Nanobody mutations against a YCII-related domain-containing protein

The target is a YCII-related domain-containing protein from Gammaproteobacteria.

Target sequence: MKTCYLVMVTRTPAFRDEVGAEHVRFLDEVRARGQLLLTGGFTDKTGGAYVLQDIADLAAAQALVDTDPLLVHGSATARIHEWSTR

Starting nanobody, numbered sequentially along the chain: EVQLVESGGGLVQPGGSLRLSCAASGFTSSSYSDSWVRQAPGKGLEWIGRIDDDGSILYNPSLQSLVTISRDNSKNTLYLQMNSLRAEDTATYYCARLDLSDTARLYWGQGTTVTVSS

Predicted starting complex, target first:
């Protein structure tokens, strides 16, 4: 069993496409550090989710997610769930 | 080198007011979006609002009645005016710039701490 962090992202009315590109770049950096297990957008375009791995605890996951351009810009809100995966 | 520096934090009484400043330097792009965000101790990041390069402002609806964002372009300085402060407004306040040039980049400062306490 492995502890991961599911990050559920919901777009706000302030969403900008340019921030989406920033978000992809942010995720590429997280992936390059080995900390991104999975990412995807919802097909209804209301948001998306990404799964973080190899993070020390929930506080560390929150600190990383707080740097997500989507949240910093106000284009989205996020909820983080700590979960055990198989 | 680009830089964002917040200032104006400190200790304030409940019901008081405070204006925070964010000085931007070294940026060459004229296309950008500036935000104020805050983080209370032990809590996640809370977006306060933004002001775009064209002057358009958008607020977090839950905070809209308590804050005013403005910018002085001649000083390249972003402001956050906060009124009727409460203990729950105790947080570190950050400014962030989304530089919308060809390779859009997000920058943010070191933060300034506001403590609302009797």

All structures and binding outcomes here are computed predictions, and none has been measured.

Round 1. The binder's Arg50, in CDR2, hydrogen bonds to the backbone of target Ala14 and rests against target Arg16 and His73. Would R50Q tighten or loosen the predicted grip on the target?

Result: Loosen it, by prediction, so the starting sequence remains the working design. The variant cannot be placed reliably on the target. Glutamine is shorter and uncharged, and may be unable to reach all of arginine's partners.

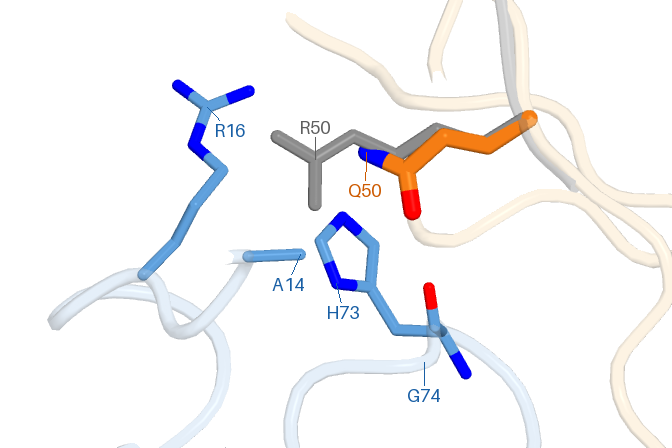
R50Q laid onto the earlier pose, with the old side chain gray, the new one orange, and target Ala14, Arg16, His73 and Gly74 blue. Each close-up shows one of several predicted models, with close polar atoms joined by dashes; the discussion ignores those that don't recur across predictions.

Round 2. R50H puts a ring in place of the same arginine, which spans target Ala14, Arg16 and His73. Is predicted binding up, down, or flat?

Result: Down in the model, with no dependable pose, and Arg50 stays. Histidine can form hydrogen bonds, but it probably lacks the necessary length.

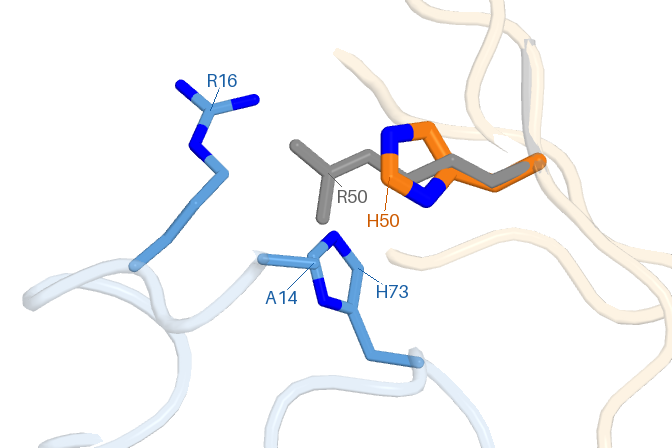
R50H laid onto the earlier pose, beside target Ala14, Arg16 and His73.

Round 3. The binder's Asp52, in CDR2, forms a salt bridge with target Arg16. In CDR3, Thr103 grazes target Arg25, and Ala104 makes a backbone hydrogen bond to it. Is D52G/T103V/A104D expected to improve, impair, or maintain binding?

Result: It is predicted to impair binding and is set aside. The pose is uncertain. Removing the salt bridge is a plausible cost, but this round cannot separate the three mutations.

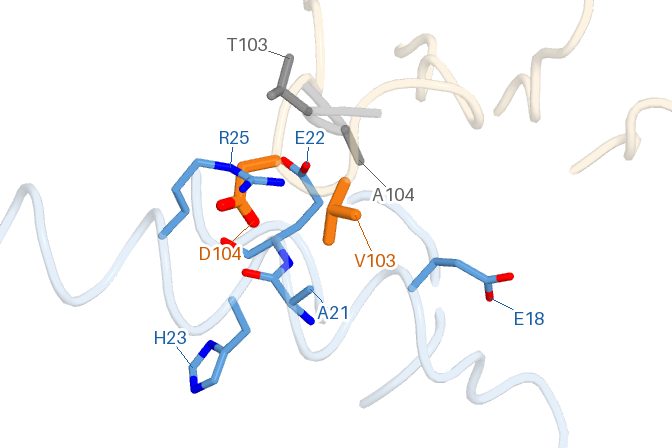
T103V/A104D laid onto the earlier pose, near target Glu18, Ala21, Glu22, His23 and Arg25.

Round 4. The binder's Ser35, in CDR1, only brushes target Val72 and His73. Does the S35D variant lose predicted affinity?

Result: Yes, computed affinity falls, and the working design is unchanged. No trustworthy pose emerges. A carboxylate is costly to remove from water, and this spot may offer too little in return.

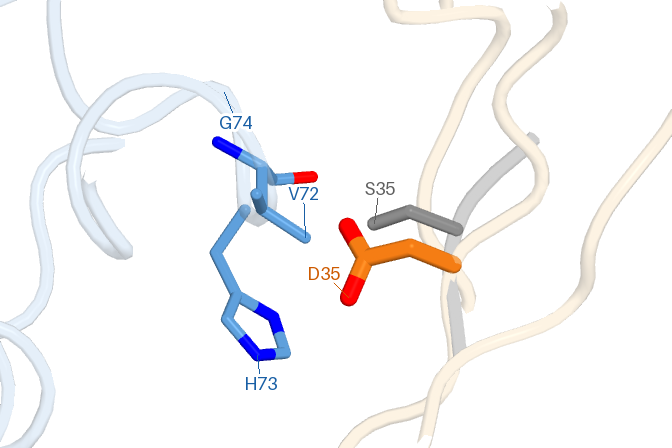
S35D with target Val72, His73 and Gly74.

Round 5. The binder's Ser33, also in CDR1, hydrogen bonds to target His73. Would S33E tighten or loosen the modelled grip?

Result: The modelled grip loosens, so Ser33 is kept. The variant's placement is too uncertain to show contacts, but glutamate may be too long for a space where a small hydroxyl already reaches the histidine.

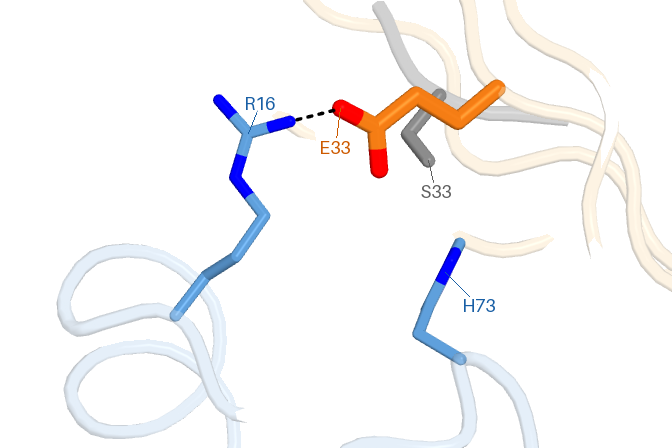
S33E with target Arg16 and His73.

Round 6. R50S shortens the binder arginine that bonds to the backbone of target Ala14 and lies against target Arg16 and His73. Up, down, or flat: where does predicted binding go?

Result: Down, by computation, again without a reliable pose, and the mutation is dropped. Three shorter polar residues have now fallen behind arginine, suggesting that its reach and guanidinium group supply something polarity alone cannot.

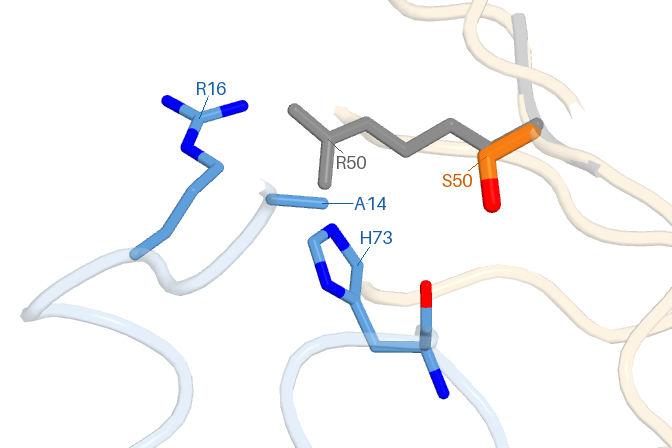
R50S laid onto the earlier pose, near target Ala14, Arg16 and His73.

Round 7. D52G, now alone, removes the binder side chain that pairs with target Arg16. Should it improve, impair, or maintain computed binding?

Result: It likely impairs binding in the model, and Asp52 stays. Although no firm pose is available, the result fits a useful salt bridge. This mutation could account for round 3, leaving the effects of T103V and A104D unresolved.

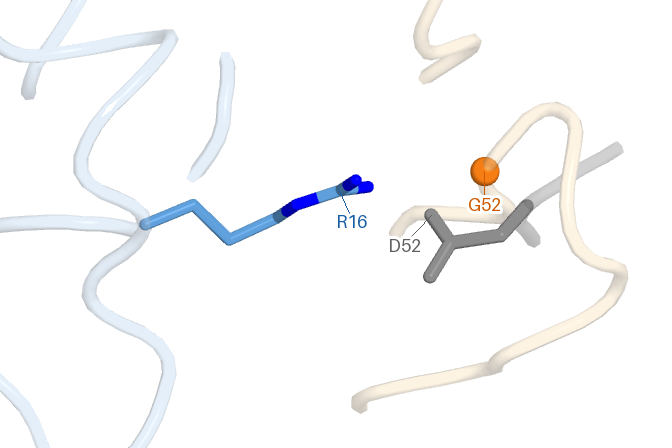
D52G with target Arg16.

Round 8. S35V replaces the binder serine that lightly touches target Val72 and His73. Does this variant lose predicted affinity?

Result: No, it is predicted to gain a great deal, and it becomes the working design. Val35 sits against target His73, and binder Arg50 adds hydrogen bonds to that histidine's backbone and side chain. In the binder's framework, Val37 and Leu45 lose contact with target Val72, and Gln39 loses its hydrogen bond to target Asp66. A small nonpolar side chain seems to seat the histidine well enough to outweigh those losses.

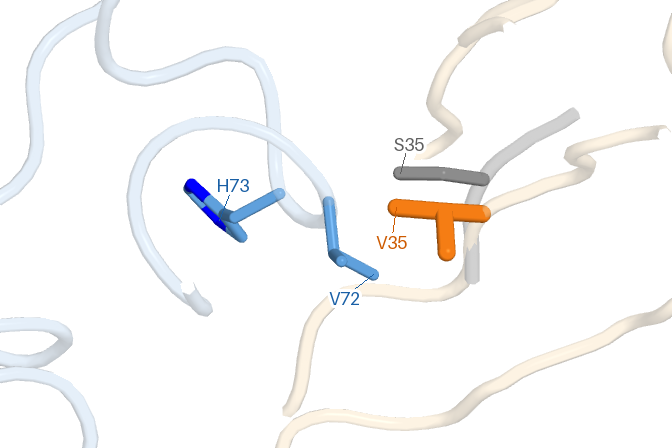
S35V with target Val72 and His73.

Round 9. D52E keeps the charge of the binder aspartate that bridges to target Arg16 and adds one methylene group. Would it tighten or loosen the predicted grip?

Result: Loosen it greatly, according to the model, so it is not kept. The pose shifts, Glu52 has no consistent target contact, and binder Trp47 no longer rests on target His73. The salt bridge apparently depends on length as well as charge.

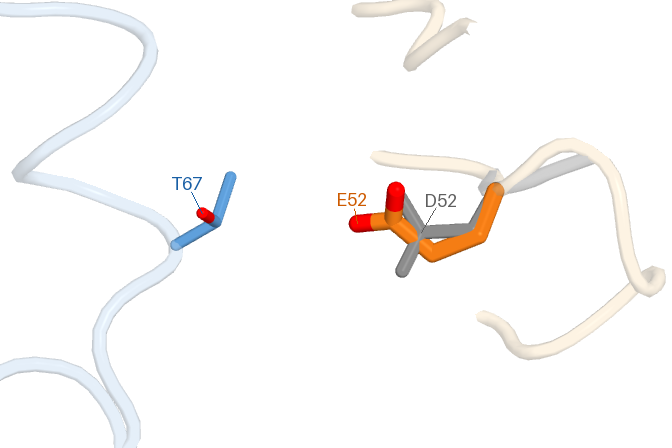
D52E, with the old binder laid onto the new pose and target Thr67 drawn.

Round 10. The binder's Leu58, in CDR2, touches target Ala14. In CDR3, Leu100 lies against target Glu18, and Ala104 makes a backbone hydrogen bond to target Arg25. Is L58Y/L100F/A104V expected to improve, impair, or maintain binding?

Result: It is expected to improve binding, and all three mutations join the working design. Tyr58 still meets target Ala14, while Phe100 covers target Arg16, Glu18 and Val19. Val104 keeps the backbone bond and adds contact with target Ala21. Broader packing may explain the gain, but no single mutation can be credited.

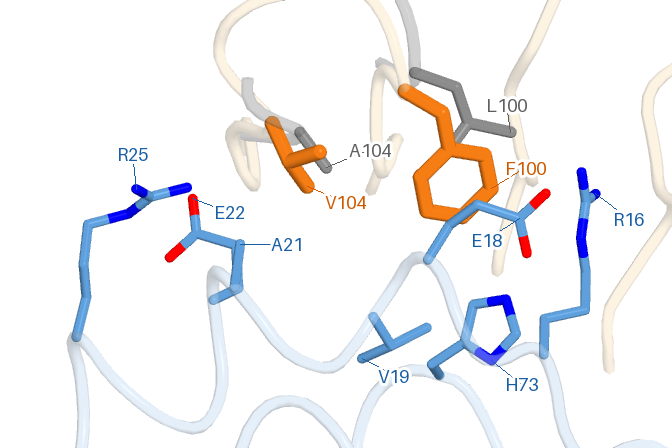
L100F/A104V with target Arg16, Glu18, Val19, Ala21, Glu22, Arg25 and His73.

Round 11. The binder's Tyr58 leans on target Ala14. Does the Y58M variant lose predicted affinity?

Result: Yes, the predicted loss is large, and Tyr58 stays. Met58 still touches target Ala14, but a salt bridge between binder Asp53 and target Arg16 disappears. The rigid ring may support CDR2 better than a flexible chain does, though the contact at position 58 does not itself explain the drop.

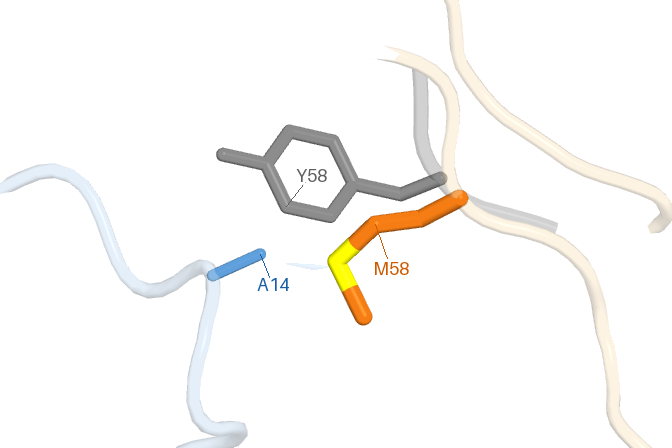
Y58M with target Ala14.

Round 12. The binder's Val35, Arg50 and CDR3 residue Leu98 all contact target His73. Arg50 also bonds to the backbone of target Ala14, and Leu98 touches target Val19. Is modelled binding up, down, or flat after V35F/R50W/L98F?

Result: Far down in the model, with no credible pose, so the working design stands. Three aromatic rings may crowd the histidine, and tryptophan is unlikely to reproduce arginine's hydrogen bonds. Each mutation's share is unknown.

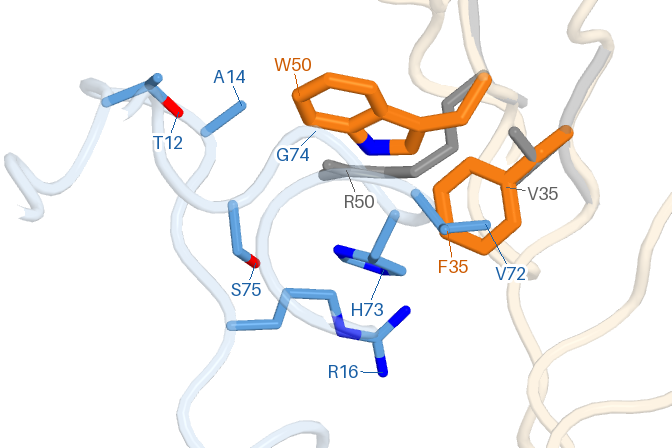
V35F/R50W laid onto the earlier pose, among target Thr12, Ala14, Arg16, Val72, His73, Gly74 and Ser75.

Round 13. The binder's Phe100 lies across target Arg16, Glu18 and Val19. Would F100V tighten or loosen the predicted grip?

Result: Tighten it, by prediction, and Val100 is carried forward. It touches only target Glu18, but binder Leu98, Arg105 and Leu106 gain packing against target Glu18, Arg25 and Pro69, respectively. Binder Trp47 loses its hydrogen bond to the backbone of target His73, binder Asp53 its bridge to target Arg16, and binder Val104 its packing against target Ala21. A smaller residue may let CDR3 settle better, although such a mixed exchange offers no clear explanation.

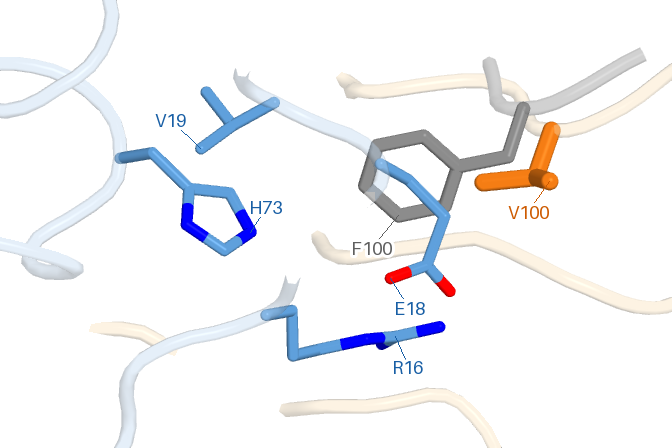
F100V with target Arg16, Glu18, Val19 and His73.

Round 14. S33L replaces the binder serine that hydrogen bonds to target His73. Should it improve, impair, or maintain computed binding?

Result: It is computed to impair binding severely, and Ser33 remains. The binder adopts a different pose, in which Leu33 finds no lasting partner. Together with S33E, this suggests that the position needs a small hydrogen-bonding side chain.

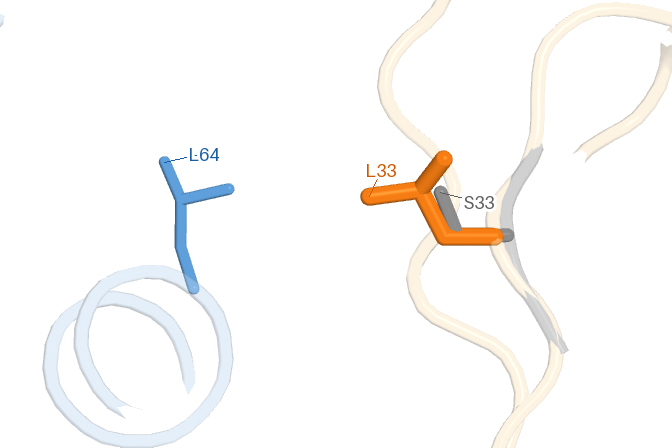
S33L, with the old binder laid onto the new pose and target Leu64 drawn.

Round 15. The binder's Val104 now only skims target Glu18, Ala21 and Glu22. Does the V104Y variant lose predicted affinity?

Result: No, it gains predicted affinity and becomes the working design. Tyr104 lies against target Glu18, binder Arg50 adds packing with target Ala14, and binder Asp53 regains its salt bridge to target Arg16. Binder Trp47 loses a hydrogen bond to the backbone of target Val72, and binder Leu106 leaves target Pro69. Tyrosine probably reaches a surface that valine is too short to cover.

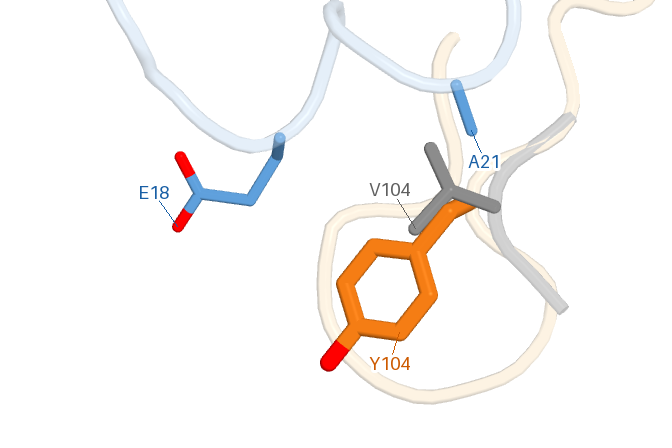
V104Y with target Glu18 and Ala21.

Round 16. The binder's Val100 rests on target Glu18. Up, down, or flat: what is predicted for binding after V100K?

Result: Down, by prediction, so Val100 stays. Lys100 packs against target Glu18 and forms a salt bridge with it, but both Lys100 and binder Arg50 now lie near the positive target Arg16. Binder Asp54 gains a salt bridge to that arginine, and binder Thr103 a backbone hydrogen bond to target Arg25, while binder Arg105 loses its bridge to target Glu22. Repulsion and the lost pairing may outweigh the new bonds.

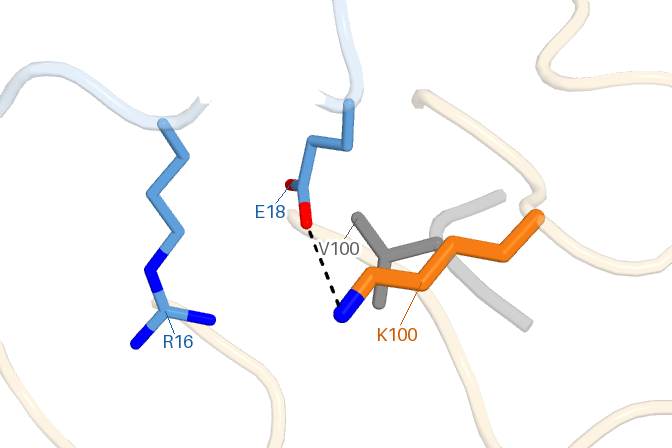
V100K with target Arg16 and Glu18.

The best design overall is that of round 15, carrying S35V/L58Y/L100V/A104Y. It is predicted to bind far better than the start, and its interface is modelled with confidence.

Its sequence: EVQLVESGGGLVQPGGSLRLSCAASGFTSSSYSDVWVRQAPGKGLEWIGRIDDDGSIYYNPSLQSLVTISRDNSKNTLYLQMNSLRAEDTATYYCARLDVSDTYRLYWGQGTTVTVSS

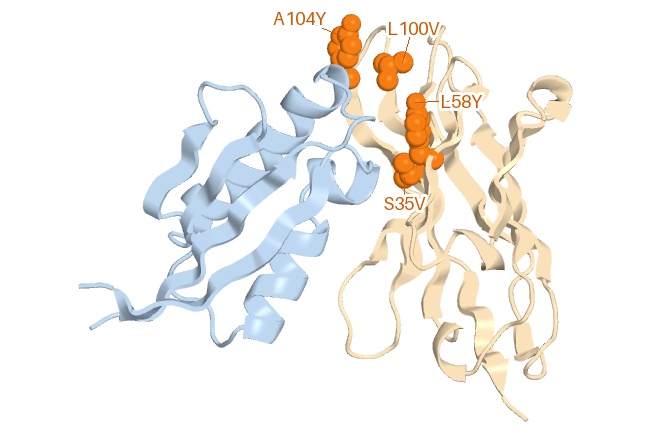
The whole final complex, with the target pale blue, the binder pale orange, and side chains that differ from the start as orange spheres.

The predictions favor a binder that fits closely around target His73. On the binder, that means a small hydroxyl at 33, a compact nonpolar residue such as valine at 35, and arginine at 50, which bonds to both the histidine and the backbone of target Ala14. Binder Trp47 and Leu98 complete this cluster. Target Arg16 pairs with binder aspartates at 52 and 53, and tyrosine is favored over methionine at 58, beside target Ala14.

Along the target helix bearing Glu18, the predictions favor a small nonpolar valine at binder position 100 and a longer-reaching tyrosine at 104. Binder Arg105 and Leu106 engage target Glu22, and framework Leu45 and Trp108 cover target Asp66, Thr67 and Val72, though these four binder positions are not varied here.

The predictions argue against shorter replacements for binder Arg50, larger residues at 33, an acid at 35, a longer or absent side chain at 52, and several new aromatic rings at once around target His73. They also disfavor lysine at 100, where pairing with target Glu18 brings a positive charge close to target Arg16.